# Reading an antibody interface on prefoldin subunit 4

Our target is prefoldin subunit 4 from Miridae, part of a chaperone complex that helps deliver unfolded proteins; the sequence shown may be one domain of it.

Target: MTTIKSPEGDTEVNVLLEDQKKINRFARLHAKNDEISQEINDKKNELKNLDDAIDEMELMDDDEEVPFVVGESHIFETAATAKENIENIKKKVLDSIGDLQKTIDEQNAEMSNLKAELYAKFGNNINLEKED

The binder is an antibody Fv, with one heavy and one light variable domain, each numbered straight through from its first residue.

Starting binder: VH: QVQLQQSDAELVKPGASVKISCKASGYTFTDHLMHWAKQKPEQGLEWIGYIAPDKGKTKYNEKFKGKATLTADKSSSTAYMQLNSLTSEDSAVYFCKRGRLEHWGQGTTLTVSS VL: DIQMTQSPASLSVSVGETVTITCRASENIGKDVAWYQQKQGKSPQLLVYAASILEDGVPSRFSGSGSGTQYSLKINSLQSEDFGSYYCQHYRGSPLTFGGGTRLEIK

Folding the sequences together gives this model.
């Protein structure tokens, strides 16, 4: 959550409409950043589960049939084909993580620019740092 | 949360057998494979194999077939590795770990001394 | 079996320097590479998996890269707590194999 000092104290800080738009944009980007970060974490966990699934397939004969879950669907394939399908899913998940990380990098760059502009104008009267 | 508690260090004579335990907590024991690894100071880390605790199926590194036997007890959430016909080459630290990547036990030092 | 050749075997560097450790796989293993840090007397701790994905809680000064047969772990702006041993591991299939390790000593 971004905090800003209220001007109701003894120190007066002029907040223009343009300044308020930058503050709002920063807050929106921060919220989007948190949402995307959670989605990335969910996908990282999916990758680890897919690797465990490959290990389970290795315990089976290559021609043994298994139920294979793609989303919410069940299909029956050989263990060898299931491993290949899991590898393809891993690739898609990795690509998705890459795309989400690119979006976070773009948002962080914009947030950094907004932070520099707001600190240049308001100095110690604004706090845009993430709380620990 | 996830903890893997291994049995204490062992000092044994050549030719003996030893059974190292790995007690799991903080997760559903039967939902994950248990892997085992060996570490010697000058030879680094070697993968021994894994066990699926649910059905007891195993896979071994060929190098350790006949040397290591992996078992699991679902009721105690404990995995075991037995090492047979011990020689000085078996002196090492042995780790259990959940899955391919993360959650290692603290290690069990085995010393085989003539 | 897939072999992982790790270099260098040891490094002595100063706090603040940038370090790169490399691993070469004997065959194509895609992105199925992990990196571990191990402090003396402790178990290995996962730093990176899928060649480039940082494990939760790992400082951003660590990064992994590579695909195919060549992989790197980079530590920017080295800190005193980063000394220890580092290992790469493939997990493309069985047997899982590890690189020979890199001992990182702080000057």
């Amino acid at each position: 959550m971004t905090t800003i000092k209220s001007p109701e104290g003894d120190t007066e800080v002029n907040v223009l409409l343009e300044d308020q738009k930058k503050i709002n944009r920063f807050a929106r980007l921060h919220a989007k950043n948190d949402e995307i970060s959670q989605e990335i974490n969910d996908k990282k966990n999916e990758l680890k589960n897919l690797d465990d699934a490959i290990d389970e397939m290795e315990l089976m004969d290559d021609d043994e049939e298994v139920p294979f879950v793609v989303g919410e669907s069940h299909i029956f394939e050989t263990a060898a084909t299931a491993k290949e399908n899991i590898e393809n899913i891993k690739k898609k998940v990795l690509d998705s993580i890459g795309d989400l990380q690119k979006t976070i990098d773009e948002q962080n760059a914009e947030m950094s620019n907004l932070k520099a502009e707001l600190y240049a104008k308001f100095g110690n009267n604004i706090n845009l740092e993430k709380e620990d | 949360q996830v903890q893997l508690q291994q049995s204490d260090a062992e000092l044994v004579k050549p030719g003996a057998s030893v059974k190292i335990s790995c007690k799991a907590s903080g997760y559903t024991f039967t939902d994950h494979l248990m892997h085992w690894a060996k570490q010697k100071p000058e030879q680094g880390l070697e993968w021994i194999g894994y066990i699926a605790p649910d059905k007891g199926k195993t896979k071994y590194n060929e190098k350790f077939k006949g040397k290591a036997t992996l078992t699991a007890d679902k009721s105690s959430s404990t995995a075991y590795m037995q090492l047979n016909s011990l020689t000085s080459e078996d002196s090492a630290v042995y780790f259990c770990k959940r899955g391919r990547l993360e959650h290692w036990g603290q290690g069990t030092t085995l010393t085989v001394s003539s | 079996d897939i072999q992982m050749t790790q270099s260098p075997a040891s490094l002595s560097v100063s706090v603040g320097e940038t370090v790169t450790i490399t691993c070469r796989a004997s065959e194509n293993i895609g992105k199925d590479v992990a990196w571990y840090q191990q402090k003396q007397g402790k178990s290995p701790q996962l730093l990176v998996y899928a060649a480039s994905i940082l494990e939760d809680g790992v400082p951003s000064r660590f990064s992994g890269s590579g695909s195919g047969t060549q992989y790197s772990l980079k530590i920017n702006s080295l800190q005193s707590e980063d000394f220890g041993s580092y290992y790469c591991q493939h997990y493309r299939g069985s047997p899982l194999t590890f690189g020979g390790g890199t001992r990182l000593e702080i000057k």

The site lies mostly on target helices. One stretch, K44 to L59, mixes lysines and leucines with a dense run of acids: D51, D52, D55, E56 and E58. A second stretch brings E84, E87, K90, L94 and I97. So we have a largely acidic surface with a few lysines and greasy patches. At the start, heavy R100 pairs with target D51 and D55, while heavy E102 and light E55 both pair with target K48.

Nothing here was measured: structures and binding effects alike are computational predictions, and whether any of these designs really binds is unknown. Each variant is compared with the running best.

## Heavy R100K with light A50G

Quick pass on R100K in CDR-H3 plus A50G in CDR-L2: the pair seems binding-neutral in the predictions, so the start remains the running best. Heavy R100 packs against target D51, I54 and D55 and pairs with both acids; K100 keeps only faint contact with I54 and D55. Light G50, like A50, just grazes L94. The whole pose shifts, and light K31 picks up a salt bridge with target D95, which may help offset the loss.

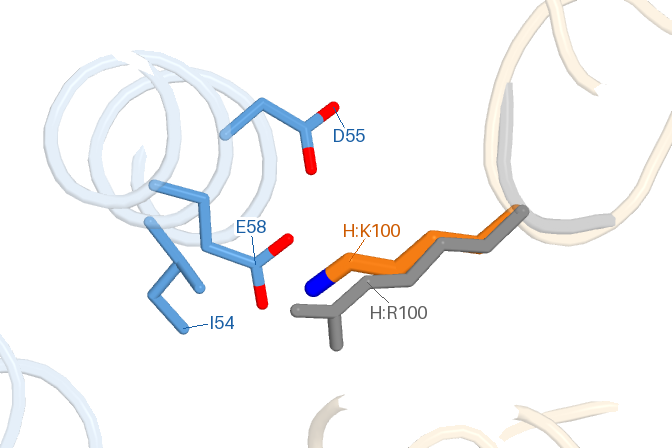
Heavy R100K near target I54, D55 and E58, with the old side chain gray, the new one orange and the target blue; the old binder is laid onto the new pose. Throughout, dashed lines are the polar contacts of just the one model drawn; a bond that most other predictions lack is treated as absent in the text.

## Light K31L with light E55D

The binder with K31L in CDR-L1 and E55D in CDR-L2 is predicted to underperform the running best, which stays as it was. Yet the listed contacts survive: L31 still packs on target L94, as K31 did, and D55 still pairs with target K48, as E55 did. The contacts don't explain the drop. K31L does remove a positive charge facing an acidic target, which may matter, but the two mutations can't be separated.

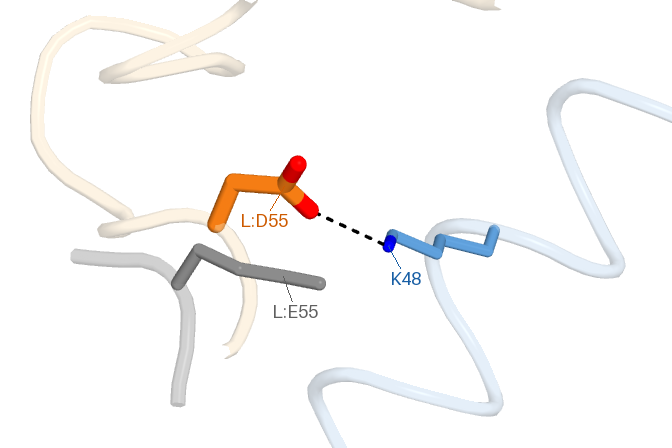
Light E55D beside target K48.

## Heavy L101Y with light G93H

As for L101Y in CDR-H3 and G93H in CDR-L3, the binder ends up binding better, by prediction, and becomes the new running best. Heavy L101 has no lasting contact with the target. Y101 packs on target K48 and D51 and hydrogen-bonds to D51. Light position 93 only skims E58 before and after. A likely reason is that tyrosine offers both a ring and a polar group to a charged surface, though the pair was tested together.

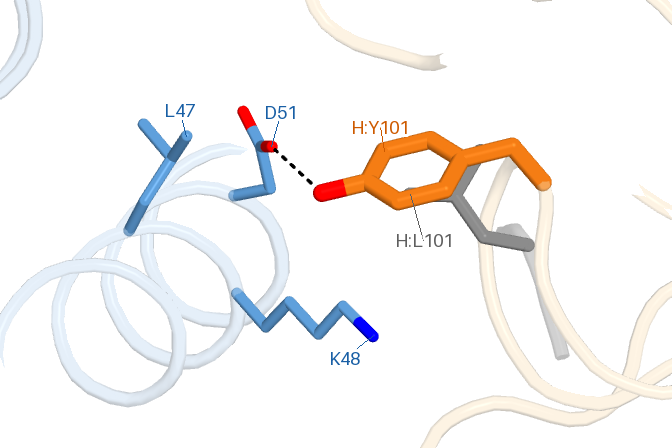
Heavy L101Y near target L47, K48 and D51.

## Heavy H32D

If H32D is made in CDR-H1, binding to the target is likely to be comparable, and the running best is unchanged. Heavy H32 hydrogen-bonds to target D52; D32 instead puts a second negative charge close to it. Heavy Y50 also loses its hydrogen bond to the backbone of target D55. All this looks unfavorable on paper, and the contacts don't show why the predicted cost is so small.

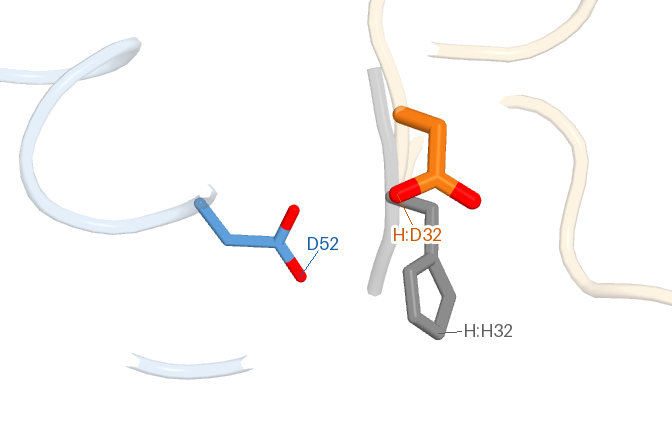
Heavy H32D beside target D52.

## Light Y49S with light Y91V

The variant with Y49S, in the framework, and Y91V, in CDR-L3, behaves as a compromised binder in the predictions and is not carried forward. Light Y49 packs on target L47 and K48; S49 has no dependable contact. Light Y91 lightly touches D51 and K90, and V91 loses even that. Light A50 and I53 now pack on L94, apparently without making up the difference. Losing two aromatic side chains at once is the plausible cause, with no way to divide the blame.

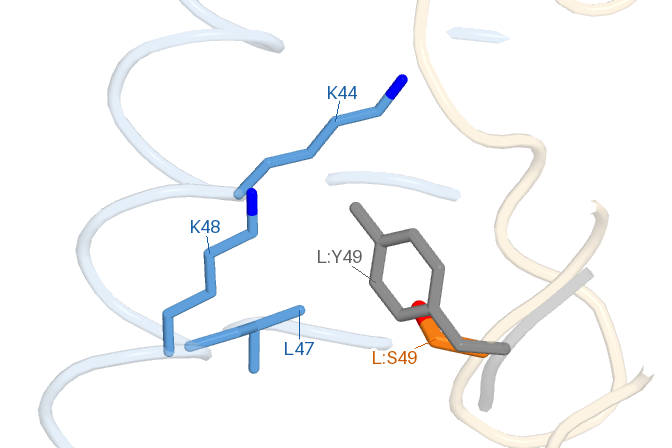
Light Y49S near target K44, L47 and K48.

## Heavy R100W with light Y91F

The effect of R100W and Y91F on binding is predicted to be strongly detrimental, so the running best holds. Before the change, heavy R100 pairs with target D51 and D55, and light Y91 sits lightly against D51 and K90. Afterwards, neither new side chain is placed reliably enough to read its contacts. Bulky, uncharged tryptophan may fit poorly among these acids, but Y91F came along with it, so that stays a guess.

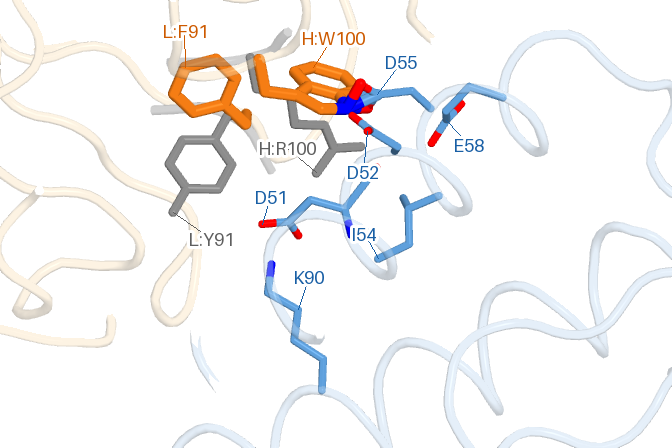
Heavy R100W and light Y91F near target D51, D52, I54, D55, E58 and K90.

## Light Y49N with light E55F

Quick pass on Y49N and E55F: together they seem to hurt binding, according to the predictions, and the running best stays. Light Y49 gives up its packing on target L47 and K48, and N49 finds no stable replacement. Light E55 gives up its salt bridge with K48, and F55 finds nothing either. A neutral ring can't replace a charge opposite lysine, which probably contributes, but the shares of the two mutations are unknown.

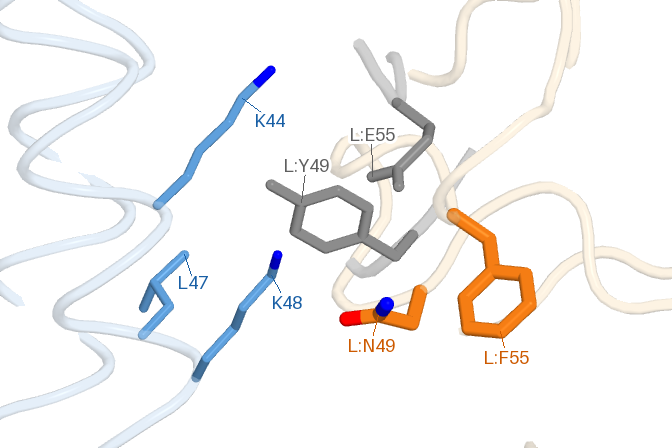
Light Y49N and E55F near target K44, L47 and K48.

## Heavy L33N

The binder with L33N in CDR-H1 is predicted to outbind the running best, and it takes over that role. Here a single mutation carries the result. Heavy L33 packs its greasy side chain on target D55; N33 hydrogen-bonds to that same acid. Heavy K59 also gains a hydrogen bond to the backbone of E58, although R100 loses its salt bridge with D51. The simplest inference is that a polar side chain suits an aspartate better than leucine does.

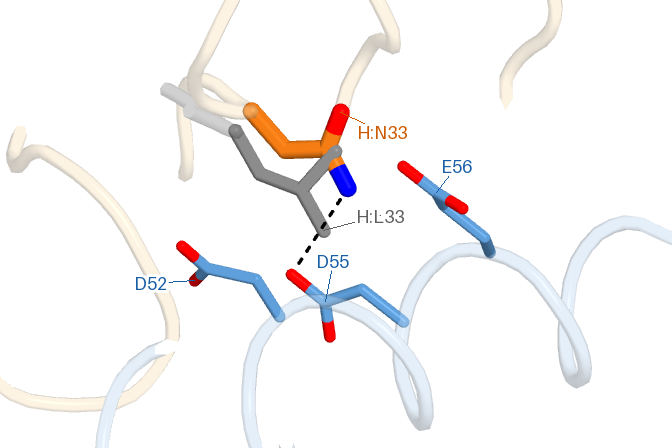
Heavy L33N near target D52, D55 and E56.

## Heavy R100S

As for R100S, the binder ends up binding about as well as before, by prediction, so the running best is kept. Heavy R100 now pairs with target D55 and E58; S100 keeps just a hydrogen bond to D55. Elsewhere, heavy N33 adds a hydrogen bond to the backbone of D55, and heavy K57 reaches D61 in a salt bridge. These gains may compensate. Losing the charge at position 100 is evidently tolerated in the model, which makes size the likelier problem with tryptophan there.

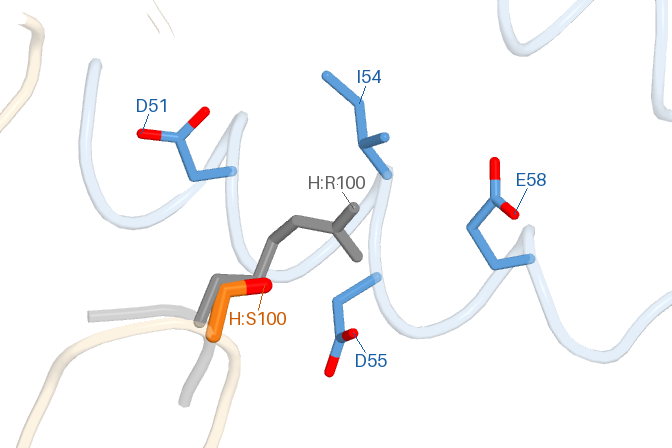
Heavy R100S near target D51, I54, D55 and E58.

## Light Y91R

If Y91R is made, binding to the target is likely to be poorer, and the running best is retained. Light Y91 now packs on target D51. Arginine's charge might be expected to suit that acid, yet R91 settles into no lasting contact, and heavy N33 loses its hydrogen bond to D55. The lost aromatic packing is a reasonable explanation.

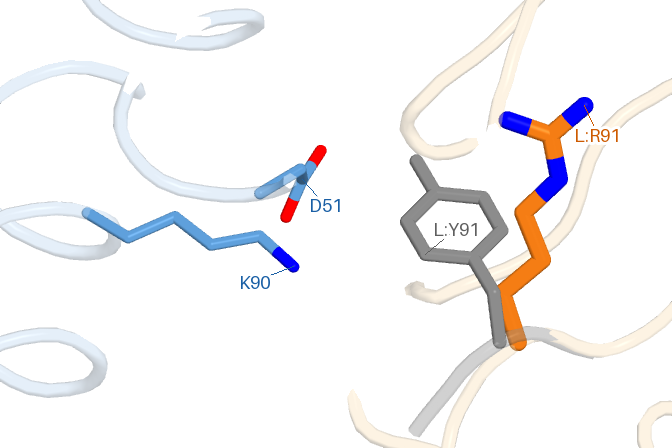
Light Y91R near target D51 and K90.

## Light D32Y

Variant D32Y, in CDR-L1, behaves as a badly compromised binder in the predictions and is dropped. Light D32 pairs with target K90 while sitting uncomfortably close to two acids, D51 and E87. Y32 packs on K90 instead, and light Y91 and heavy R100 both lose their packing on D51. A large ring probably crowds a spot that held a small polar residue.

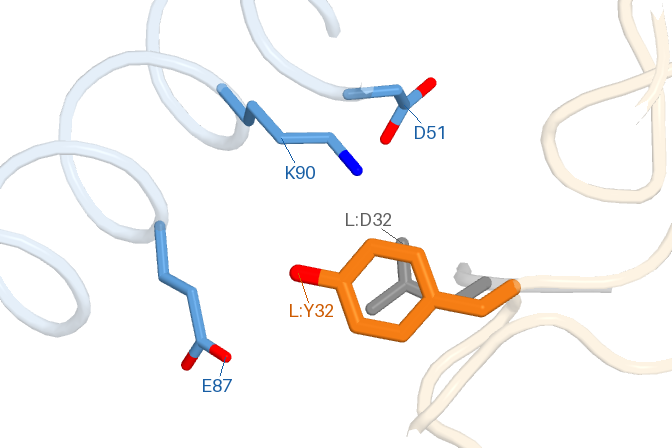
Light D32Y near target D51, E87 and K90.

## Heavy Y50F with light A50K

The effect of Y50F in CDR-H2 and A50K in CDR-L2 on binding is predicted to be neutral, leaving the running best in place. Heavy F50 loses tyrosine's hydrogen bond to the backbone of target D55 but keeps its packing on D55 and L59. Light K50 packs on L94 while placing a like charge near K90. The retained packing may explain the level result, though either mutation could be masking the other.

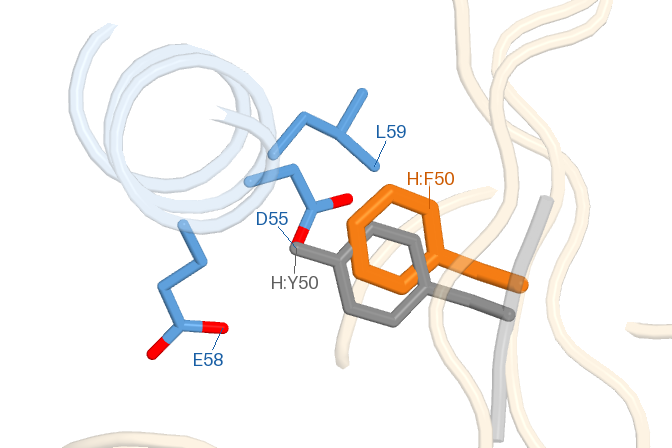
Heavy Y50F near target D55, E58 and L59.

## Heavy G99L with heavy Y101W

Quick pass on G99L and Y101W, both in CDR-H3: the pair seems binding-neutral in the predictions, and the running best stands. Heavy L99 now packs on target K48, and W101 keeps tyrosine's hydrogen bond to D51 and its packing on K48. Meanwhile three light-chain residues, Y49, I53 and E55, lose contacts with K44 or K48. Heavy-chain gains and light-chain losses may roughly cancel.

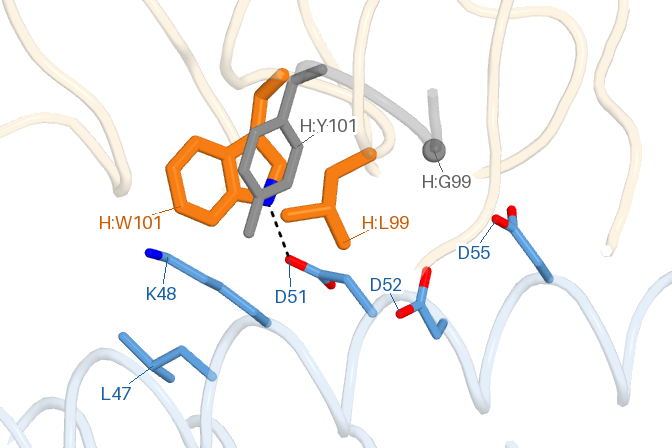
Heavy G99L and Y101W near target L47, K48, D51, D52 and D55.

## Heavy E102D with light R92Y

The binder with E102D in CDR-H3 and R92Y in CDR-L3 is predicted to match the running best, which does not change. Heavy D102 keeps the salt bridge with target K48, as the same charge should allow. Light R92 loses its salt bridge with E87, and Y92 only brushes E58 and E87. That bridge may contribute little, unless E102D is hiding its loss.

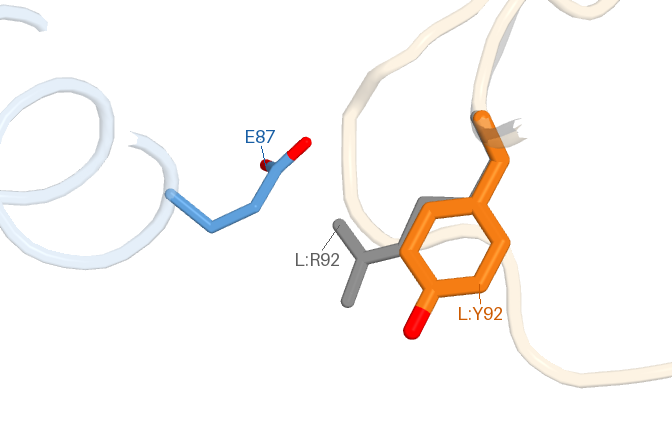
Light R92Y beside target E87.

## Heavy Y50R with light D32N

As for Y50R and D32N, the binder ends up binding better, by prediction, and becomes the new running best. Heavy Y50 packs on target D55 and L59; R50 forms a salt bridge with D55 and packs on E58 and L59. Light N32 swaps a salt bridge with K90 for hydrogen bonds to E87 and K90, without a negative charge beside D51 and E87. Both changes suit an acidic surface, but neither was tested alone.

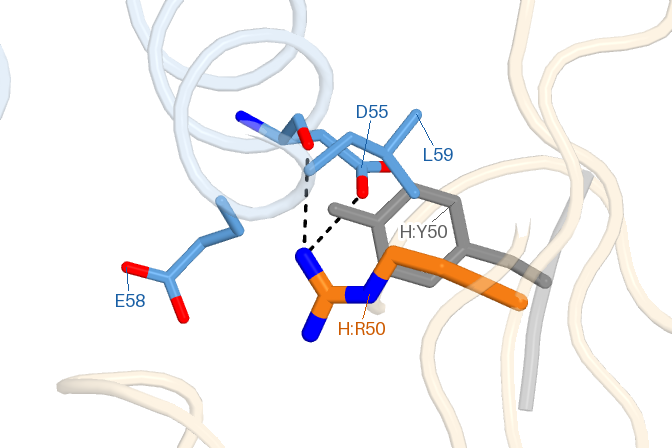
Heavy Y50R near target D55, E58 and L59.

## The design that stands

That variant is the overall best, predicted to bind far better than the start. It carries heavy L33N, Y50R and L101Y, and light D32N and G93H.

Final binder: VH: QVQLQQSDAELVKPGASVKISCKASGYTFTDHNMHWAKQKPEQGLEWIGRIAPDKGKTKYNEKFKGKATLTADKSSSTAYMQLNSLTSEDSAVYFCKRGRYEHWGQGTTLTVSS VL: DIQMTQSPASLSVSVGETVTITCRASENIGKNVAWYQQKQGKSPQLLVYAASILEDGVPSRFSGSGSGTQYSLKINSLQSEDFGSYYCQHYRHSPLTFGGGTRLEIK

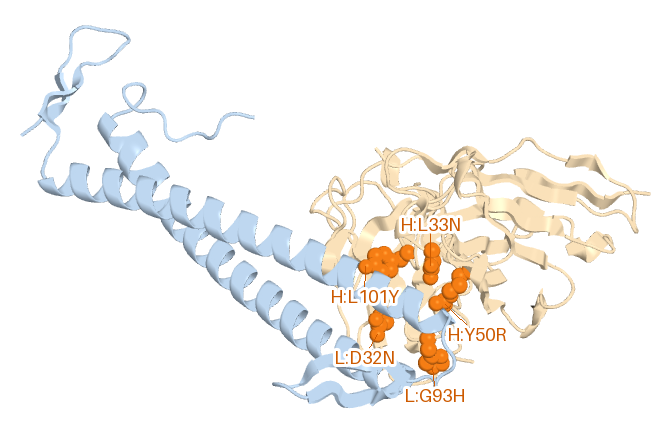
The whole final complex, target pale blue and binder pale orange, with the side chains that differ from the start as orange spheres.

## What this target wants from a binder

The predictions favor a heavy chain that answers the acids. Position 33 wants a small polar side chain for D55, the clearest lesson because L33N was tested alone. Position 50 appears to suit arginine, and position 101 an aromatic that can also hydrogen-bond to D51, though both rest on paired mutations. Position 100 tolerates lysine or serine, while tryptophan is a risk.

On the light chain, the predictions favor keeping tyrosine at 91, and probably at 49, where both replacements came in losing pairs. Position 32 wants something small and polar, not a large ring. An acid at 55, like the one at heavy 102, gives K48 a partner. What to avoid, then, is bulk at light 32 and giving up the light-chain tyrosines.